Nanobody design against a DUF192 domain-containing protein

The target is a DUF192 domain-containing protein from Alphaproteobacteria, and the sequence used may be just one domain of it.

Target sequence: MPYVPLYVSSGNQRHRFDVQVADTPARQAIGLMFRRELAPSRGMLFDFSPGRVVRMWMKNTLVPLDMVFTDRGGHILWIEDMAEPGSLVPRGPSVPVFAVLELVGGTCSRLGIRVGDKLSHDLFKLAPVHPEASVREN

Starting nanobody: QVQLQESGGGLVEAGGSLRLSCLGSGLFSSLYAMGWFRQAPGKEREFVASIIEVFEDINYADSVKGRFTISRDNAKNTVYLQMSSLKPEDTAVYYCAGYRAGEDDVWGQGTQVTVSS

Structure prediction before any mutation:
């Protein structure tokens, strides 16, 4: 599964990550399960286009993660900081999100990534709007 | 439904090799990620290796990297763990596990591996 570039713009800085994209129900359900290591510059972008309320968890996840929830423009709506490995607590905002970016836990704090910052990736460039039911993802 | 059964455990001398098998029955193709875990007496169950079909990724615990190889044969509904350069600290019950979307994890009953010095 190839990694593709994704950028987070925060203040005057632009941070590059290389991400795998979870764009099918099966990939979204697995997410980063059973990954022994995740390099600080790597992550996973979950494609929930055209948008829905999403619950994320840490089932079978071996490393701590930051979870970054965005709208359809790639603007950060909510950050779950340092989600605990193995936690079954559902995480996420009560509003529809277009995508979730998962990074090594502590990355957002270390780089100063905040709510309101913007992700840049082809996913955000123009997607049809389509209502969706709630789904629990990893 | 899916059931998993491990086999291939036994007694082996340090430095030796052993191949564990995890045979699946039912909807084996529904398992999008599979792995091996182990539990030594008096210790917590620990991750050994995983094969993540939907991302084509394979992962190992640091303690087994370079010595163990996980593989999956969908035609035989089987996941393997090839173990080499075995050490006494590899002694444990080895469990196979599988994950599918929207369902509880599937676990086998375990197979004992004993590595003698």
């Amino acid at each position: 599964m190839p990694y593709v570039p994704l950028y987070v713009s925060s203040g005057n800085q632009r941070h590059r990550f290389d991400v795998q994209v979870a764009d099918t129900p099966a990939r979204q359900a697995i997410g980063l399960m059973f990954r022994r290591e995740l390099a600080p510059s790597r992550g996973m972008l979950f494609d929930f286009s055209p948008g829905r309320v999403v619950r994320m968890w840490m089932k079978n996840t071996l490393v701590p993660l930051d979870m970054v929830f965005t709208d359809r423009g790639g603007h950060i709506l909510w950050i779950e900081d340092m989600a605990e490995p193995g936690s079954l607590v559902p995480r996420g905002p009560s509003v529809p999100v277009f995508a979730v970016l998962e990074l090594v836990g502590g990355t957002c704090s270390r780089l100063g990534i905040r709510v309101g910052d913007k992700l840049s990736h082809d996913l955000f460039k123009l997607a049809p709007v389509h209502p969706e039911a709630s789904v629990r993802e990893n | 439904q899916v059931q998993l059964q491990e086999s291939g455990g036994g007694l082996v001398e340090a430095g030796g090799s052993l191949r564990l098998s995890c045979l699946g029955s039912g909807l084996f193709s529904s398992l999008y990620a599979m792995g091996w875990f182990r539990q030594a007496p008096g210790k917590e169950r620990e991750f050994v290796a995983s094969i993540i079909e939907v991302f084509e990724d394979i992962n190992y615990a640091d303690s087994v990297k370079g010595r163990f190889t996980i593989s999956r044969d969908n035609a035989k509904n089987t996941v393997y763990l090839q173990m080499s350069s075995l050490k006494p600290e590899d002694t444990a019950v080895y469990y196979c596990a599988g994950y599918r979307a929207g369902e509880d994890d599937v676990w086998g009953q375990g197979t004992q591996v004993t590595v003698s010095s």

Both chains are numbered sequentially, without an antibody numbering scheme. The target's site combines a helix (Pro25 to Ile30), the loop after it (including Met33, Phe34 and Arg35), Met1, strand residues such as Gln20 and Met44, and a loop bearing Lys59 and Asn60.

The structures here are predictions, and every verdict on binding is computed from them, not measured. Each step makes one or two swaps in the baseline, the best nanobody so far.

Step 1. What does Tyr32 to Asp do in CDR1, where the tyrosine lies against target Ala26 and Ile30? Result: Computed binding goes up, and Asp32 enters the baseline. It still touches Ile30 but not Ala26, while binder Tyr99 loses contact with target Lys59. These losses do not explain the gain, though the aromatic ring is apparently dispensable here.

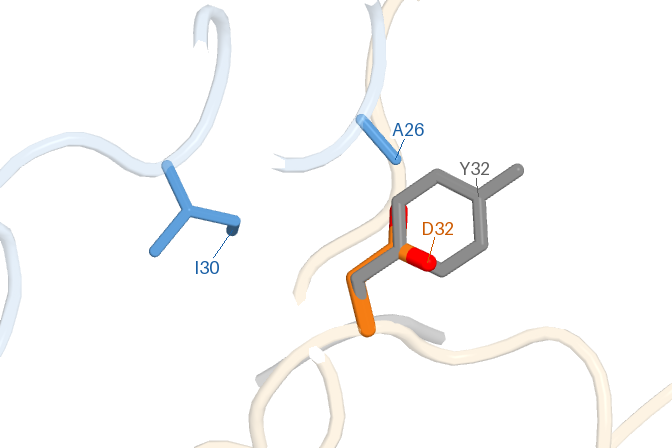
Tyr32 to Asp beside target Ala26 and Ile30, with the old side chain gray, the new one orange and target residues blue. The close-ups each come from a single predicted structure, whose polar contacts are dashed; the description keeps to bonds found in a majority of the models.

Step 2. How does the design respond to Phe55 to Leu with Tyr99 to Phe? Phe55 in CDR2 makes a backbone-to-backbone hydrogen bond with target Met1 and contacts Met1, Arg27, Ile30 and Met44. Tyr99 in CDR3 rests on target Ala29, Ile30 and Met33. Result: The modelled interaction gets much weaker, and the baseline stays. The variant cannot be placed reliably on the target. Leucine may fill the space less well than a flat ring, or the tyrosine hydroxyl may matter.

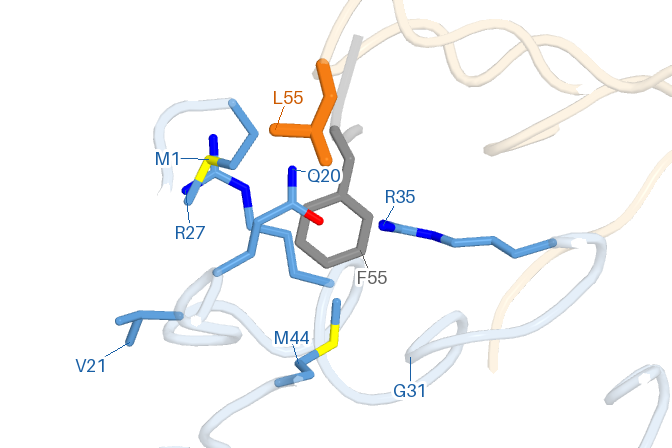
Phe55 to Leu, overlaid on the baseline pose, near target Met1, Arg27 and Met44.

Step 3. What about Phe55 to Trp with Glu103 to Gln? Phe55 sits among target Met1, Arg27, Ile30 and Met44, while Glu103 in CDR3 only grazes target Lys59. Result: Predicted binding is reduced, so neither swap is kept. Trp55 reaches Gln20, Val21 and Ala22 and hydrogen-bonds to the Gly31 backbone, but gives up Ile30 and the backbone bond to Met1. Gln103 has no lasting contact, and binder Asp57 loses its hydrogen bond to target Gln20. The larger ring probably unsettles its neighbors, although removing the charge at 103 could contribute.

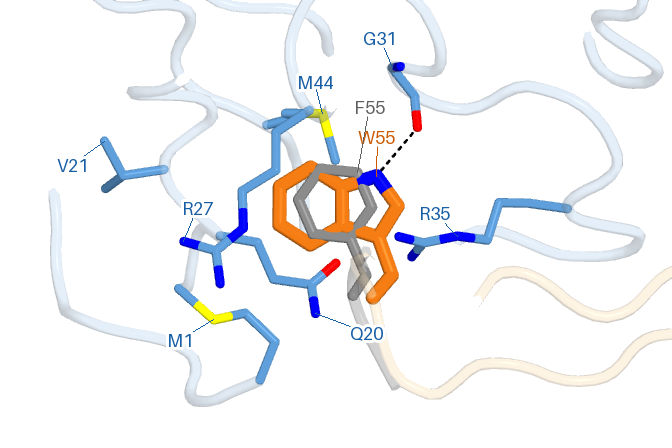
Phe55 to Trp among target Met1, Gln20, Val21, Arg27, Gly31 and Met44.

Step 4. Where do Asp32 to Ser and Val54 to Lys lead? Asp32 touches target Ile30. Val54 in CDR2 contacts target Arg27 and Ile30, and its backbone hydrogen-bonds to Arg27. Result: Computed binding goes down sharply, with no dependable docked structure, and the baseline holds. A lysine beside Arg27 could be repelled, but the effect of losing Asp32 cannot be separated from that.

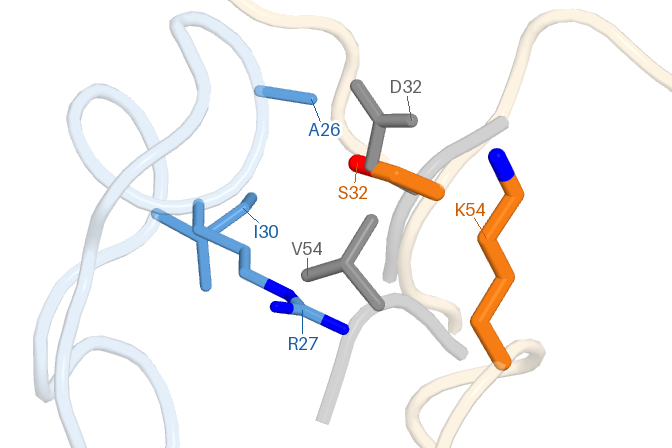
Val54 to Lys and Asp32 to Ser, overlaid on the baseline pose, by target Ala26, Arg27 and Ile30.

Step 5. What follows from Ala33 to Tyr with Tyr99 to Ser? Ala33 in CDR1 touches target Phe34, and Tyr99 covers target Ala29, Ile30 and Met33. Result: The pair is predicted to diminish binding greatly and is dropped. No convincing complex forms in the model. Serine probably leaves the hydrophobic patch uncovered, and a tyrosine at 33 may crowd Phe34.

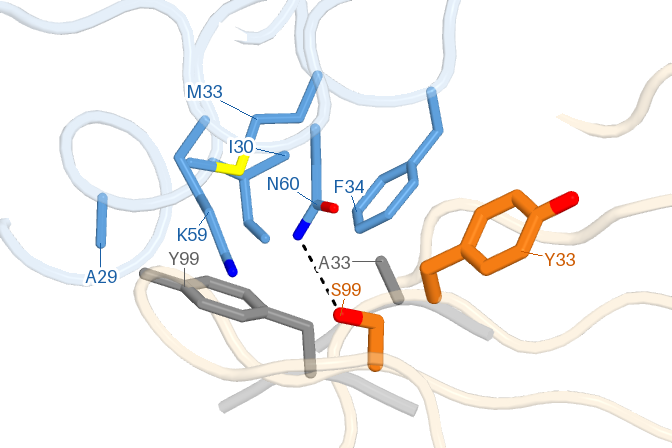
Tyr99 to Ser and Ala33 to Tyr near target Ala29, Ile30, Met33 and Phe34.

Step 6. What is the effect of Asp57 to Leu? This CDR2 aspartate hydrogen-bonds to target Gln20 and forms a salt bridge with target Arg35. Result: Predicted binding is severely reduced, and Asp57 stays. The variant's position on the target becomes uncertain. Leucine is similar in size but can make neither polar interaction, which suggests that the carboxylate is what counts.

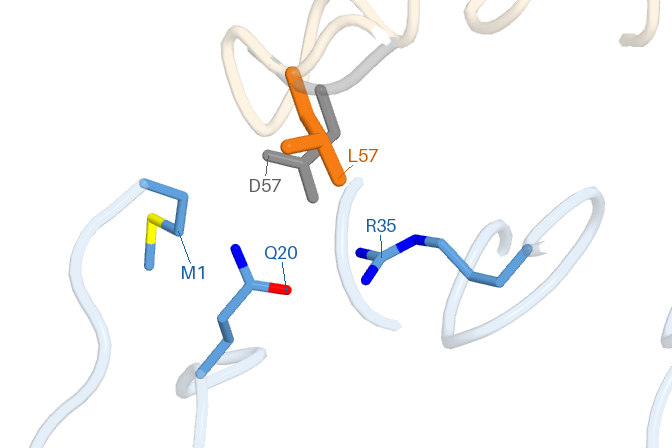
Asp57 to Leu near target Met1, Gln20 and Arg35.

Step 7. How do Phe55 to Lys and Asp105 to Asn fare? Phe55 contacts target Met1, Arg27, Ile30 and Met44. Asp105 in CDR3 forms a salt bridge with target Lys59 and a hydrogen bond with Asn60. Result: The modelled interaction gets far weaker, leaving no trustworthy pose, and both swaps are set aside. Lysine would bring positive charge into a largely hydrophobic spot beside Arg27, while asparagine cannot keep the salt bridge. Either could be responsible.

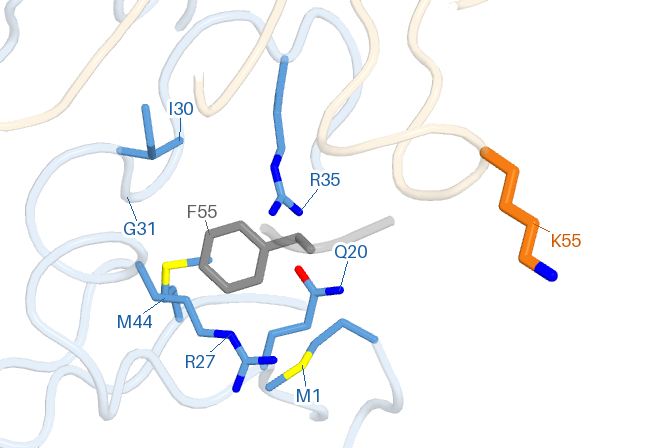
Phe55 to Lys, overlaid on the baseline pose, among target Met1, Arg27, Ile30 and Met44.

Step 8. What happens with Ser50 to Gly and Ile52 to Phe? Both CDR2 residues touch target Phe34, and Ser50 also hydrogen-bonds to its backbone. Result: Computed binding goes down a long way, and the baseline is retained. The prediction finds no clear docking arrangement. Glycine lacks the hydroxyl for that bond, and a ring at 52 may compete with Phe34 for room.

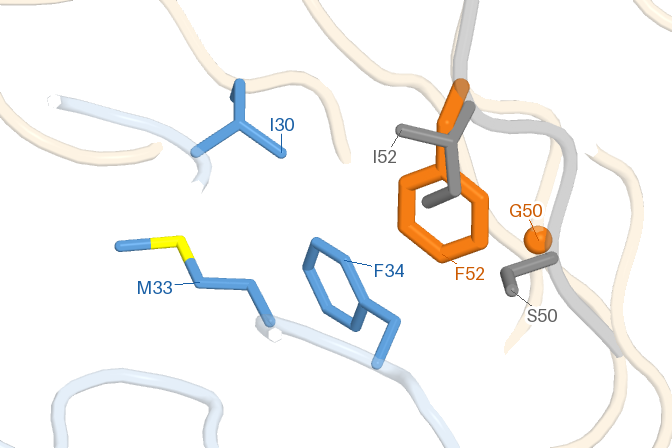
Ile52 to Phe and Ser50 to Gly beside target Ile30, Met33 and Phe34.

Step 9. What comes of Glu56 to Gln, at a CDR2 position that just brushes target Met1? Result: Predicted binding is essentially unchanged, so the baseline keeps Glu56. Glutamine has the same faint contact with Met1, and the charge here seems to matter little.

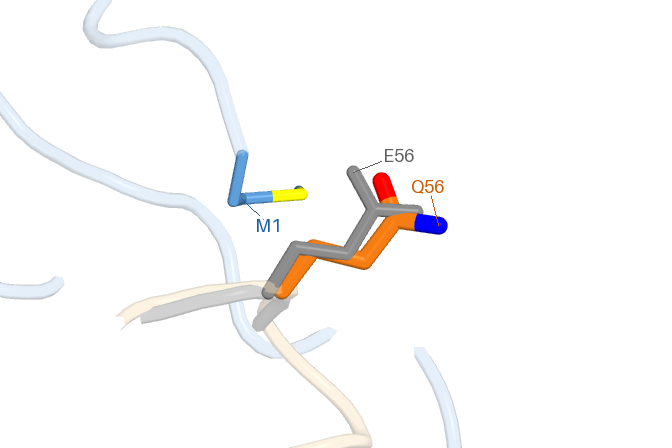
Glu56 to Gln next to target Met1.

Step 10. How do Val54 to Ala and Asp57 to Glu play out? Val54 touches target Arg27 and Ile30, with a backbone hydrogen bond to Arg27, and Asp57 bonds to target Gln20 and Arg35. Result: The modelled interaction gets stronger, and both swaps join the baseline. Ala54 retains only the backbone bond. Glu57 keeps the hydrogen bond and salt bridge and also lies along Arg35. Binder Ile52 gains contact with Arg35 and Phe55 with Gln20, while binder Phe47 leaves target Phe34. The longer acid may fit Arg35 better, though neither swap is tested alone.

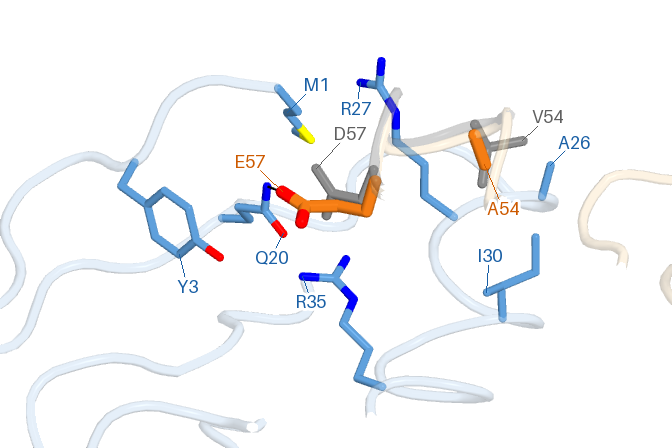
Asp57 to Glu and Val54 to Ala near target Gln20, Arg27, Ile30 and Arg35.

Step 11. What do Ile52 to Phe and Ala54 to Trp bring? Ile52 now contacts target Phe34 and Arg35, and Ala54 holds target Arg27 through its backbone. Result: Predicted binding is heavily reduced, and neither is carried forward. The model cannot settle on a binding position. Two large rings probably overfill this part of CDR2. Phe52 also features in step 8, but again with a second swap, so its own share is unknown.

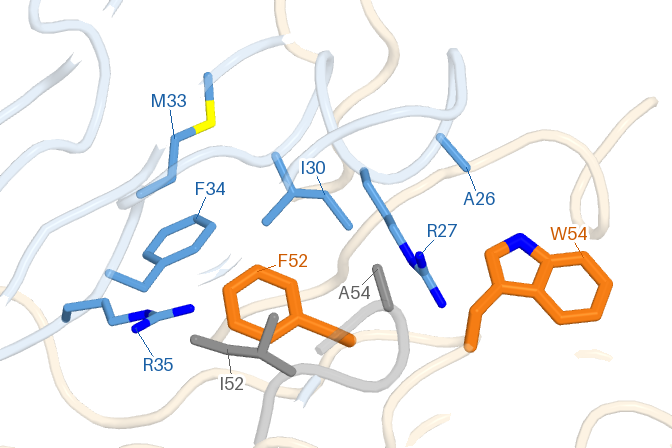
Ile52 to Phe and Ala54 to Trp near target Arg27, Ile30, Phe34 and Arg35.

Step 12. What is the outcome of Ala33 to Ile with Gly102 to Tyr? Ala33 touches target Phe34, whereas Gly102 in CDR3 has no persistent contact. Result: These swaps are predicted to boost binding, and both enter the baseline. Ile33 reaches target Ile30 and Met33 as well as Phe34. Tyr102 lies against target Pro25 and Ala29 and hydrogen-bonds to the Pro25 backbone. Binder Ala101 picks up target Ala26, while Tyr99 gives up Ala29, including a hydrogen bond to its backbone. Fuller coverage of the helix and the adjoining hydrophobic patch is the likely reason, and either swap may supply the gain.

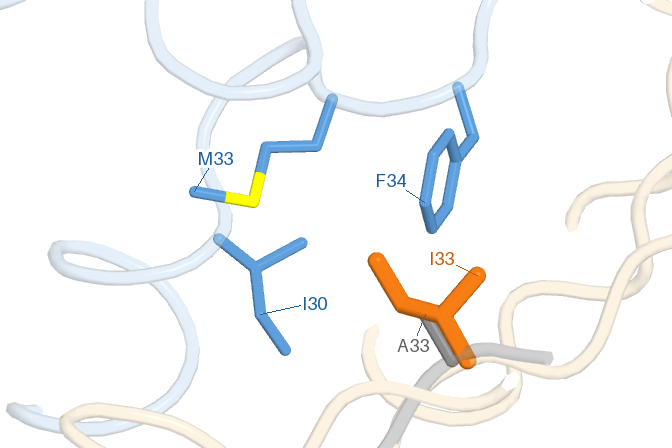
Ala33 to Ile beside target Ile30, Met33 and Phe34.

Step 13. What does Tyr99 to Ile do, with the tyrosine now resting on target Ile30 and Met33? Result: Computed binding goes down steeply, so Tyr99 remains. Ile99 touches Phe34 instead. Despite some new contacts, including one from the binder's Arg100 backbone to target Lys59, Ser50 loses its hydrogen bond to Phe34, Ile52 leaves Arg35 and Phe47 leaves target Leu62. The shorter, branched side chain seems to let the interface shift. Being hydrophobic is apparently not enough here, which also fits the phenylalanine variant in step 2.

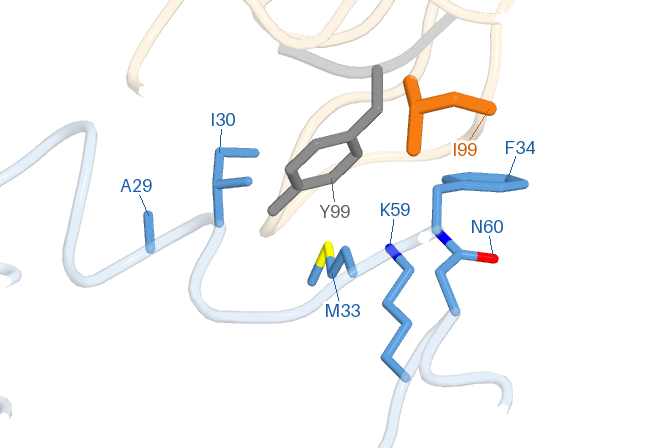
Tyr99 to Ile near target Ile30, Met33, Phe34 and Lys59.

Step 14. How does the design take Ser50 to Tyr with Glu56 to Leu? Ser50 hydrogen-bonds to the backbone of target Phe34, and Glu56 skims target Met1. Result: The modelled interaction gets much weaker, with no credible placement, and the baseline stands. Tyrosine is probably too long to reproduce serine's close bond. Position 56 looks less sensitive given step 9, but leucine there is not tested alone.

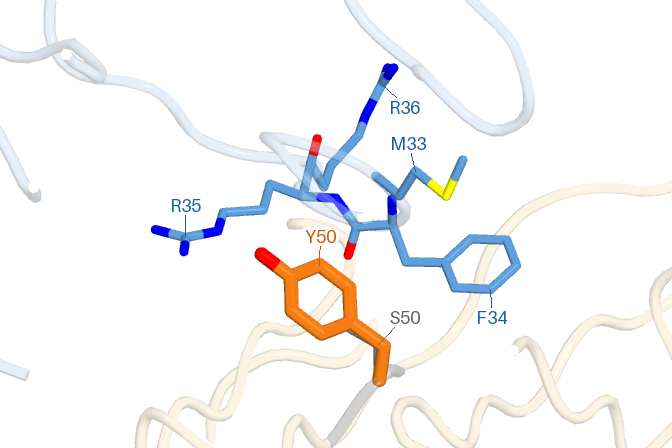
Ser50 to Tyr, overlaid on the baseline pose, by target Met33, Phe34, Arg35 and Arg36.

Step 15. What happens with Glu57 to Ile? The glutamate lies against target Gln20 and Arg35, hydrogen-bonding to the first and forming a salt bridge with the second. Result: The swap is predicted to diminish binding drastically, and Glu57 stays. No well-defined complex emerges. As with leucine in step 6, a hydrocarbon side chain presumably leaves those polar groups without their partner.

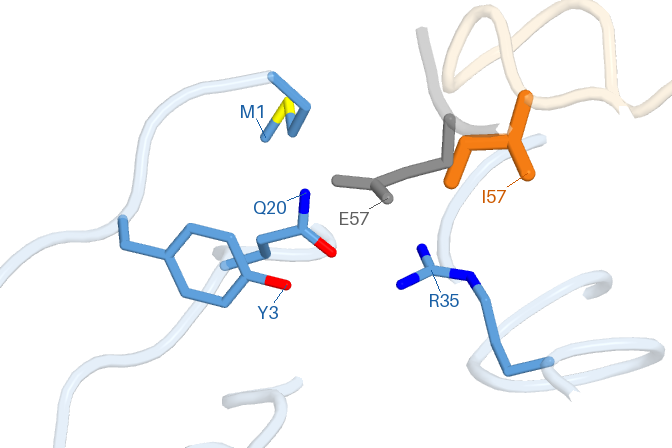
Glu57 to Ile near target Met1, Tyr3, Gln20 and Arg35.

The best design is the baseline from step 12, carrying Tyr32 to Asp, Ala33 to Ile, Val54 to Ala, Asp57 to Glu and Gly102 to Tyr. Its predicted binding is far better than that of the starting nanobody, and its modelled interface is moderately confident.

Final nanobody: QVQLQESGGGLVEAGGSLRLSCLGSGLFSSLDIMGWFRQAPGKEREFVASIIEAFEEINYADSVKGRFTISRDNAKNTVYLQMSSLKPEDTAVYYCAGYRAYEDDVWGQGTQVTVSS

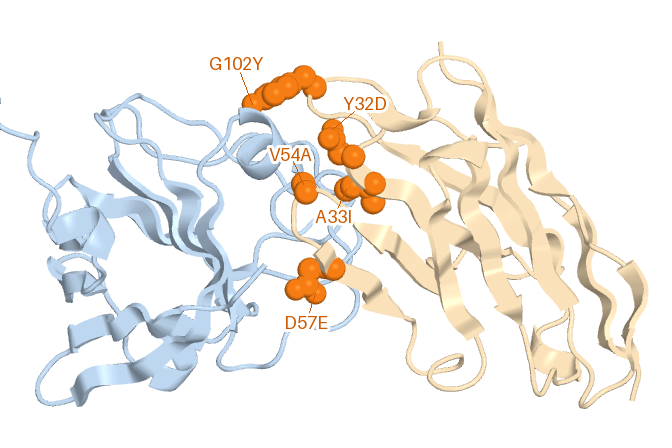
The whole final complex, with the target pale blue, the binder pale orange and side chains that differ from the start as orange spheres.

What does this target want from a binder? The predictions most clearly favor an acid at binder position 57, facing target Gln20 and Arg35, and tyrosine at 99, over target Ile30 and Met33. Single swaps to aliphatic side chains at either position greatly reduce predicted binding. Another single swap favors aspartate over tyrosine at 32.

Paired swaps give less certain guidance. They favor phenylalanine at binder position 55, between target Met1, Arg27, Ile30 and Met44, and serine at 50 for the Phe34 backbone. They also favor isoleucine at 33 on the hydrophobic patch together with tyrosine at 102 on the helix, and a small residue at 54 together with glutamate at 57.

The things to avoid, as far as these predictions show, are losing the acid at 57, replacing Tyr99 and, more tentatively, putting large rings at 33, 50, 52 or 54 or lysine near target Arg27.